The target was a bacterial hemerythrin-like domain-containing protein.

Target sequence: MSRFAWDDSISLNIAAIDDQHKALISWIDALYESVQKCEGEQVIGDVLQKLISYVVMHFNEEERLMLSFNYPVFTSHRQEHDYYVTKLKDLQERFRKGEEISGDTLDFMADWIVCHIKGTDQNFGRFLREIPKK

Starting binder sequence: SEKELRRKLRFIYHDIYMKEMEGADADYMRRLKELKEAGASEKKIARFRMRMMKRLSEIAQEYVAILDALN

Modelled complex:
């Protein structure tokens, strides 16, 4: 059962970014499910690595778009991206050293990602929708 | 015309909105730096980030309401 789900209110009306957000939510659910099912370290590690790789690509694309539109809160938005990437890489390193991924850790990170998509990214979507037409 | 005036007012309010968002961005970064230099816990920093995200959302929602009133 998906803990986090896409809904149309999340849309930025940029098809490529919306598809990436859908994929991110799916990767978060996949990590959650692999930990909940007590899947082996290789399976969980592979899902975590794929999530990290996808997040980095997604954040780079968002940042490129923000710069092209002169988004006024780009700096704080990128700071959130950096924070999330740092937390994921810290989790991956701790897992590589033999630490189990706790349900509480996954809840915190999943809530952070969803809050980013539903909150911080929504500010960018609102900015784009409110650009005045000549 | 009334339509032309409303269009010009949208540009003016958009400029105000841009400046308010830029100010909030600078304030976010300054206050985050202060928290880190004070040795704030990760939990305190996370709460601060959520509060600032809510503030940015509130600024944006207020300007959406103004722009909607101009339509």
């Amino acid at each position: 059962m998906s803990r986090f789900a896409w809904d149309d209110s999340i849309s930025l009306n940029i098809a490529a970014i919306d598809d990436q957000h859908k994929a991110l939510i799916s990767w978060i659910d996949a990590l959650y499910e692999s930990v909940q099912k007590c899947e082996g370290e290789q399976v969980i590690g592979d899902v975590l690595q794929k999530l990290i790789s996808y997040v980095v690509m997604h954040f780079n694309e968002e940042e490129r778009l923000m710069l092209s539109f002169n988004y006024p809160v780009f700096t704080s938005h990128r700071q959130e991206h950096d924070y999330y990437v740092t937390k994921l890489k810290d989790l991956q390193e701790r897992f590589r050293k033999g630490e189990e991924i706790s349900g509480d850790t996954l809840d915190f990170m999943a809530d952070w990602i969803v809050c980013h998509i539903k909150g911080t990214d929504q500010n960018f979507g609102r900015f784009l929708r409110e650009i005045p037409k000549k | 015309s009334e339509k032309e005036l409303r269009r010009k007012l949208r540009f003016i309010y958009h400029d105000i909105y841009m400046k308010e968002m830029e100010g909030a961005d600078a304030d976010y970064m300054r206050r985050l730096k202060e928290l880190k230099e004070a040795g704030a816990s990760e939990k305190k920093i996370a709460r601060f980030r959520m509060r600032m995200m809510k503030r940015l959302s509130e600024i944006a929602q207020e300007y959406v309401a103004i722009l909607d009133a101009l339509n």

Every structure and every effect on binding here was a computational prediction, not a measurement.

The first design put methionine in place of the binder's Asp25 and serine in place of its Leu67. Its predicted grip was far looser than the starting binder's. Asp25, on the first helix, had rested against target Val73 and hydrogen-bonded to target Ser76, including its backbone; Leu67, on the second, had met target Glu130. No reliable pose emerged, and the start remained the running best.

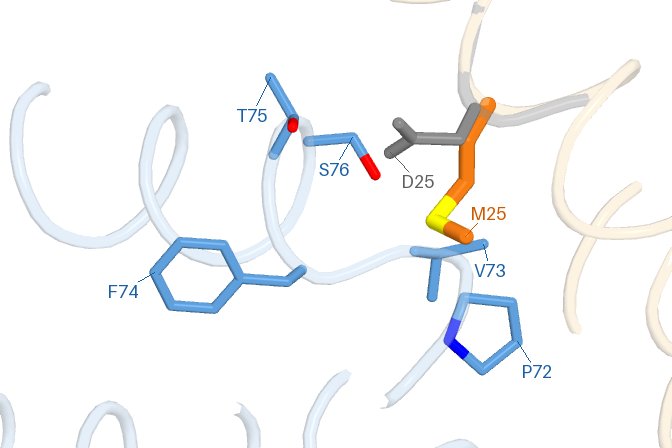
Methionine (orange) in place of binder Asp25 (gray), with target Val73 and Ser76 (blue). These views use one predicted model apiece and draw its polar contacts as dashes; the discussion ignores those that don't recur across predictions.

With tryptophan in place of His14 and tyrosine in place of Asp25, the modelled hold was much weaker. His14 had lain against target Pro132. Either larger ring may have crowded the interface, but the pose was too uncertain to tell.

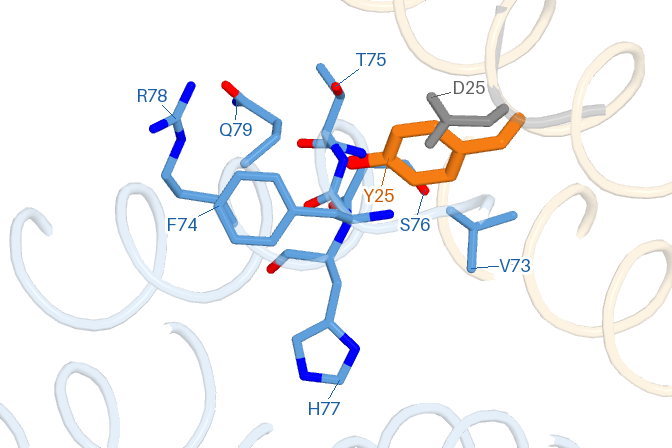
Tyrosine in place of binder Asp25, near target Val73 and Ser76.

Valine in place of Tyr28 was predicted to leave the binder about as able to bind. This first-helix position lost its hydrogen bond to target Glu80 and most of its contact with target Ser76. New second-helix contacts with target Val73, Glu80 and Asn123 may have compensated. The substitution was not kept.

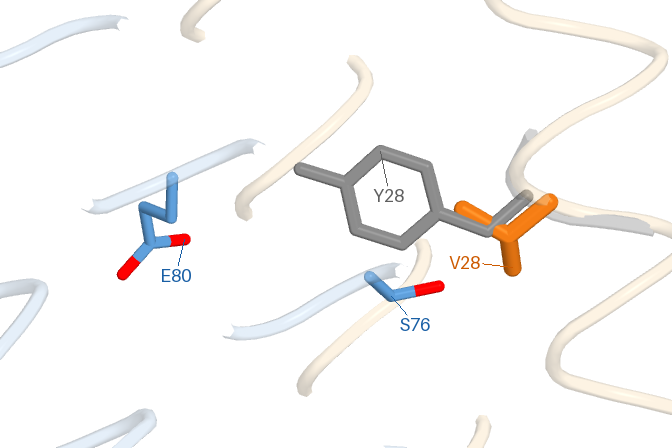
Valine in place of binder Tyr28, near target Ser76 and Glu80.

Valine in place of Tyr17 and serine in place of Lys36 loosened the computed grip greatly. Tyr17 had packed against target Phe127, whereas Lys36 only grazed target Gln79. Lost aromatic packing seemed the likelier cause, though neither substitution was tested alone.

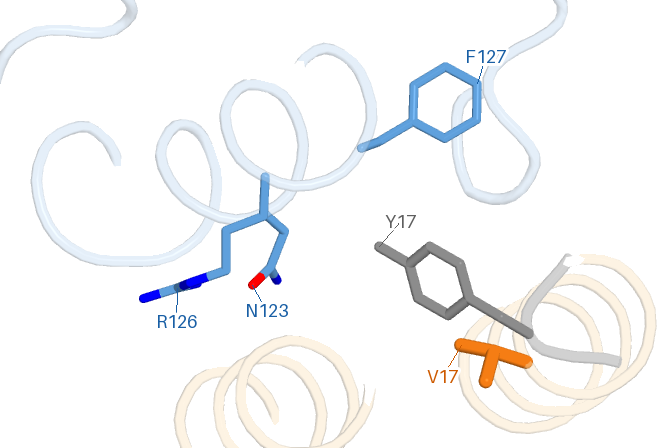
Valine in place of binder Tyr17, near target Arg126 and Phe127.

With tryptophan in place of Met50 and histidine in place of Leu56, the expected hold was weaker. On the second helix, Met50 had met target Cys115, and Leu56 had skimmed target Val73, Ser76 and Asn123. Without a dependable pose, the effects of added bulk and added polarity could not be separated.

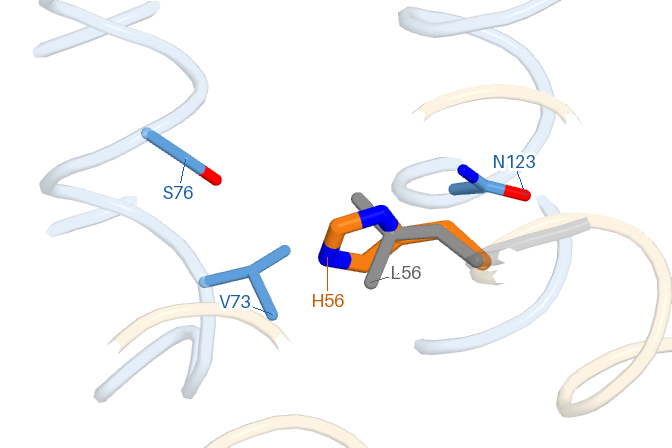
Histidine in place of binder Leu56, near target Val73, Ser76 and Asn123.

Serine in place of Met18 and isoleucine in place of Asp25 were predicted to leave the binder far less able to bind. Met18 had covered target Pro72 and Phe127. Serine offered little nonpolar surface, and isoleucine's side chain could not hydrogen-bond to target Ser76, so both may have contributed.

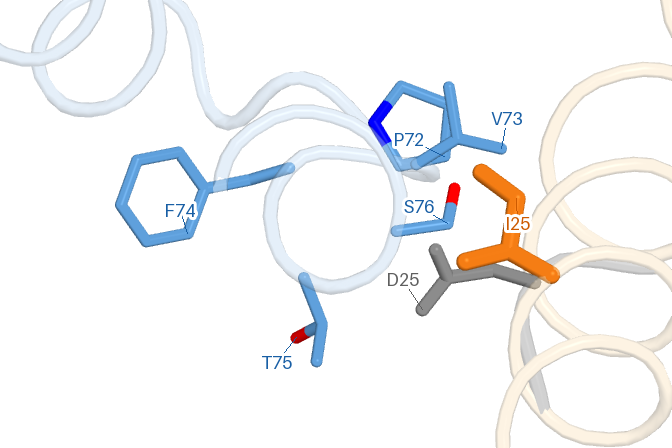
Isoleucine in place of binder Asp25, near target Val73 and Ser76.

The next design put asparagine in place of Glu22, lysine in place of Arg49 and tyrosine in place of Leu67. Its modelled grip was looser than the running best's. The original residues had touched target Pro72, Tyr83 and Glu130, respectively. The new contacts were uncertain, leaving the decline unexplained.

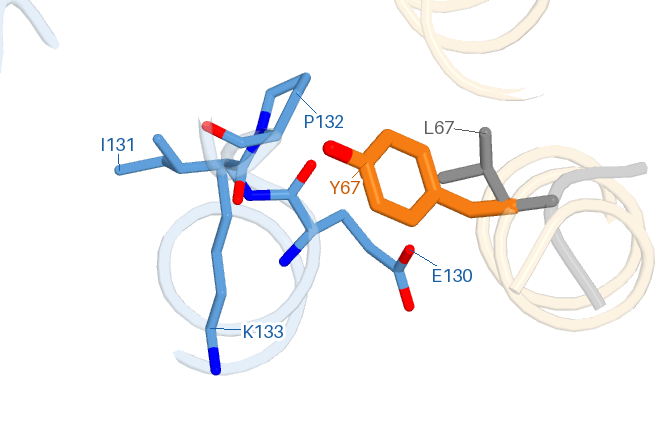
Tyrosine in place of binder Leu67, near target Glu130 and Pro132.

With asparagine in place of both Tyr28 and Met29, and tryptophan in place of Ser57, the computed hold was far weaker. Tyr28 and Met29 had together covered target Thr75, Ser76, Gln79 and Glu80, while Ser57 brushed target Asn123 and Arg126. Short polar side chains may have covered that first patch poorly, though the bulky tryptophan could also have interfered.

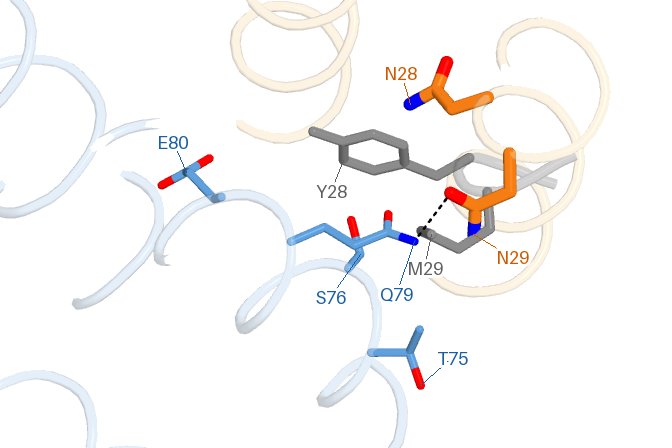
Asparagine in place of binder Tyr28 and Met29, near target Ser76, Gln79 and Glu80.

Arginine in place of Lys36, valine in place of Glu42 and glutamate in place of Met53 lowered the predicted ability to bind. Valine could not keep Glu42's salt bridge to target Lys87, and glutamate brought charge where Met53 had lain against target Cys115 and Thr120. Lys36 had made little contact. No trustworthy pose showed which change mattered.

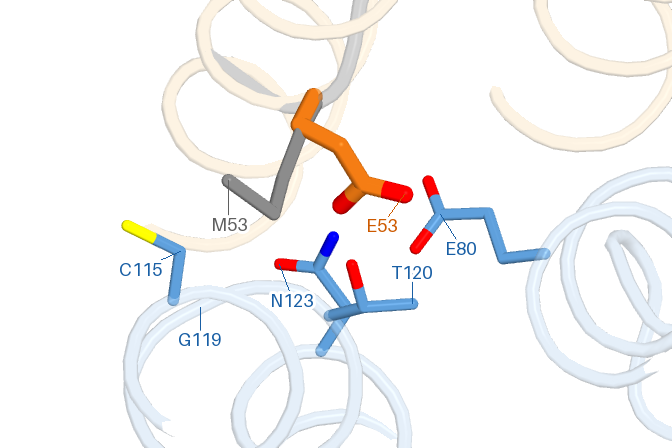
Glutamate in place of binder Met53, near target Glu80, Cys115 and Thr120.

Threonine in place of Asp25, on its own, made the expected grip much looser. The binder could no longer be placed with confidence. Threonine, though polar, was uncharged and branched near the backbone, suggesting that the hydrogen bonds to target Ser76 depended on the reach and charge of aspartate's carboxylate.

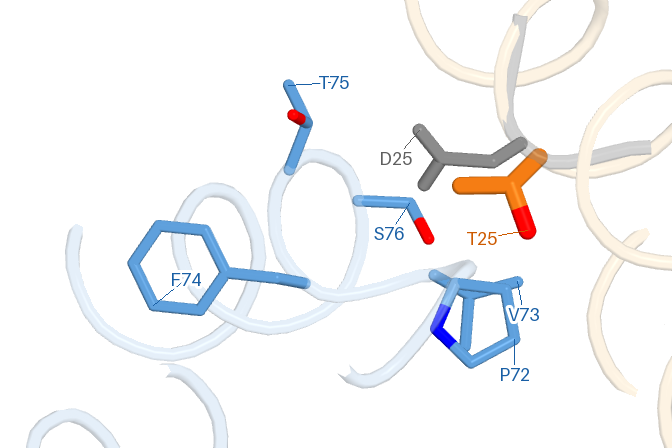
Threonine in place of binder Asp25, near target Val73 and Ser76.

With glycine in place of Met53 and glutamate in place of Gln61, the modelled hold was stronger. Position 53 gave up target Cys115 and Thr120, and position 61 lost its faint contact with target Arg126. Meanwhile, binder Arg49 and Ser57 gained hydrogen bonds to target Gln79 and Asn123, respectively, and binder Leu56 settled against target Val73. Removing bulk may have let the second helix seat better. Both substitutions entered the running best.

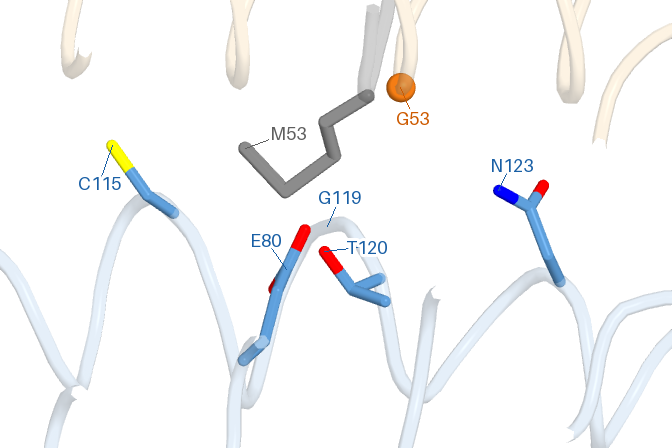
Glycine in place of binder Met53, near target Cys115, Thr120 and Asn123.

Valine in place of Met21 was predicted to leave that binder much less able to bind. Met21 had reached from the first helix to target Pro72 and Val73. The new pose was unresolved, but valine was probably too short to cover this nonpolar loop patch.

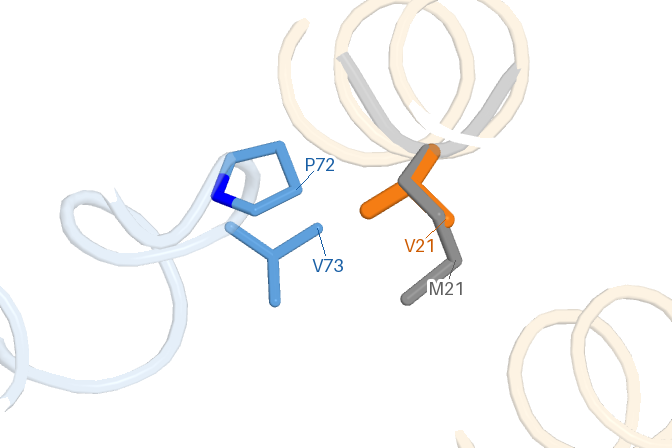
Valine in place of binder Met21, near target Pro72 and Val73.

Histidine in place of Arg10, arginine in place of Met21 and lysine in place of Ala60 gave a far looser computed grip. Arg10 and Ala60 had only grazed target Pro132 and Arg126, respectively. A charge at Met21's nonpolar patch was a plausible cause, as was lysine approaching the positive target Arg126.

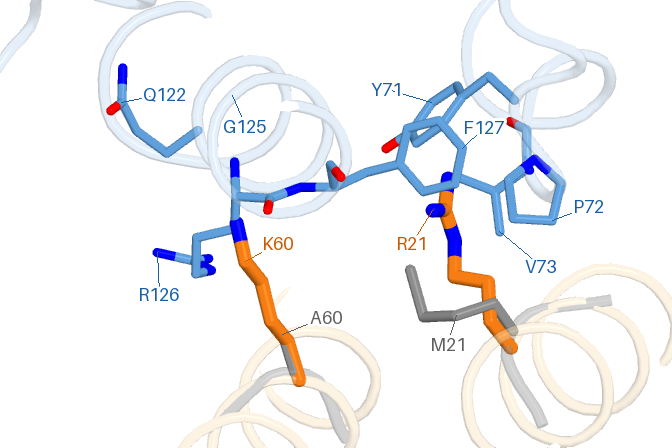
Arginine in place of binder Met21 and lysine in place of binder Ala60, near target Pro72, Val73 and Arg126.

With glutamate in place of Tyr63, the predicted hold was weaker. This second-helix tyrosine had leaned on target Glu130 and hydrogen-bonded to its backbone. Glutamate hardly made contact, probably because it was shorter and faced a like charge.

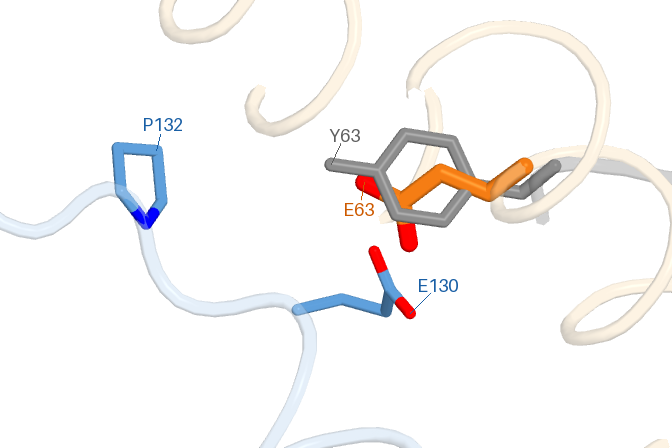
Glutamate in place of binder Tyr63, near target Glu130 and Pro132.

Lysine in place of Met50 was expected to leave the binder far better able to bind. Lysine kept the packing against target Cys115 and added a salt bridge to target Asp111, apparently suiting the site with its long stem and charged tip. Binder Glu61 also paired with target Arg126, and binder His14 bonded to the backbone of target Glu130, although some packing against target Val73, Phe127 and Lys134 was lost. This became the running best.

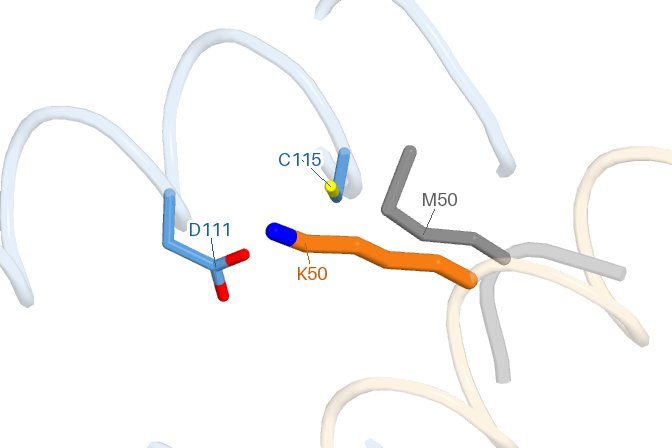
Lysine in place of binder Met50, near target Asp111 and Cys115.

Aspartate in place of Glu42, valine in place of Arg49 and phenylalanine in place of Leu56 left the modelled grip about as tight as before. Aspartate kept the bridge to target Lys87 and added target Tyr83 and Phe108, valine met target Glu80 and Trp112, and phenylalanine reached target Val73. Losses elsewhere, including hydrogen bonds to target Asn123 and Glu130, may have offset these gains. None of the substitutions was kept.

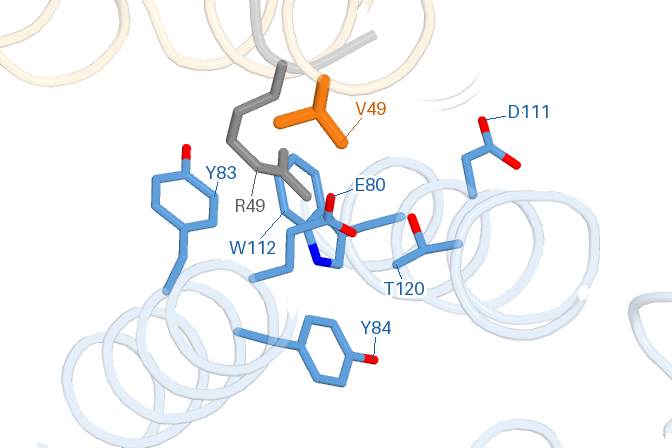
Valine in place of binder Arg49, near target Glu80, Tyr83 and Trp112.

With phenylalanine in place of Glu61, the computed hold was weaker. The ring still lay against target Arg126 but could not form the salt bridge, suggesting that charge mattered there beyond packing alone.

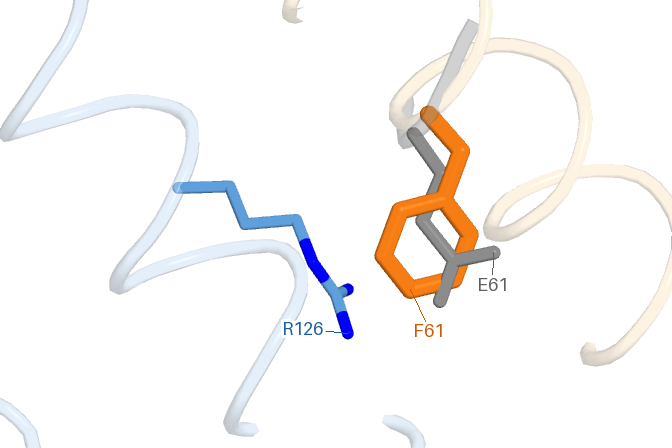
Phenylalanine in place of binder Glu61, near target Arg126.

Aspartate in place of Phe11, with tyrosine in place of both Glu22 and Ser57, improved the predicted ability to bind. Tyr57 packed against target Arg126 and hydrogen-bonded through its own backbone to target Asn123, while Tyr22 kept the contact with target Pro72. Asp11 gave up target Pro132 and only brushed target Lys134. Contacts also shifted elsewhere, with binder Tyr17 gaining target Ile131 and binder Met18 leaving target Phe127. No single substitution could be credited, and all three entered the running best.

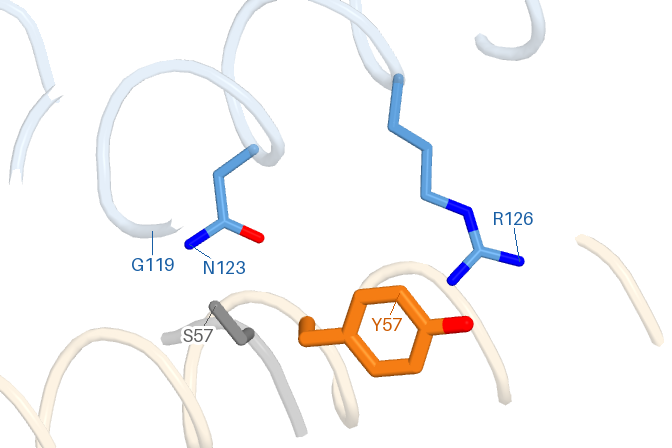
Tyrosine in place of binder Ser57, near target Asn123 and Arg126.

Histidine in place of Asp25, glutamate in place of Lys36 and aspartate in place of Glu61 made the expected grip far looser. The design removed the carboxylate facing target Ser76, reversed a charge near target Gln79 and shortened the partner of target Arg126. No clear pose resulted, though the earlier threonine result pointed to losing Asp25 as a likely cause.

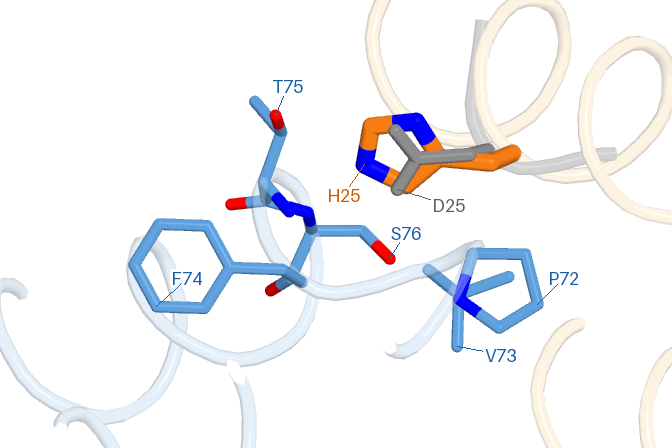
Histidine in place of binder Asp25, near target Val73, Thr75 and Ser76.

The best design overall carried Asp11, Tyr22, Lys50, Gly53, Tyr57 and Glu61. Its interface was confidently modelled, and its predicted binding was far stronger than the start's.

Final binder sequence: SEKELRRKLRDIYHDIYMKEMYGADADYMRRLKELKEAGASEKKIARFRKRMGKRLYEIAEEYVAILDALN

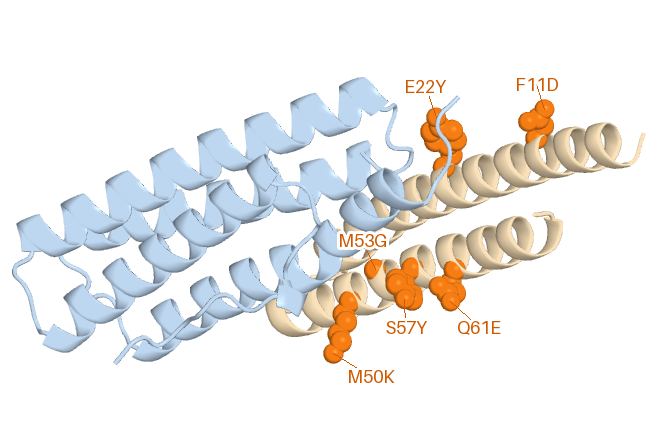
The final complex, with the target pale blue, the binder pale orange and the side chains that differ from the start as orange spheres.

On the binder's first helix, the predictions favored Asp25 for hydrogen bonding to target Ser76 and the long, nonpolar Met21 against target Pro72 and Val73. Every design that replaced either fared far worse. Support for keeping the large side chains of Tyr17, Met18 and Met29 came only from combined substitutions, while Tyr28 tolerated valine.

On the second helix, they favored Lys50 near target Asp111, although that salt bridge was not evident in the final model, along with the acidic Glu61 opposite target Arg126 and the aromatic Tyr63 beside target residues 130 to 132. Tiny Gly53 and aromatic Tyr57 were favored only as parts of combinations. The clearest things to avoid were removing the carboxylate at binder position 25 or 61, shortening Met21 and putting an acid in place of Tyr63.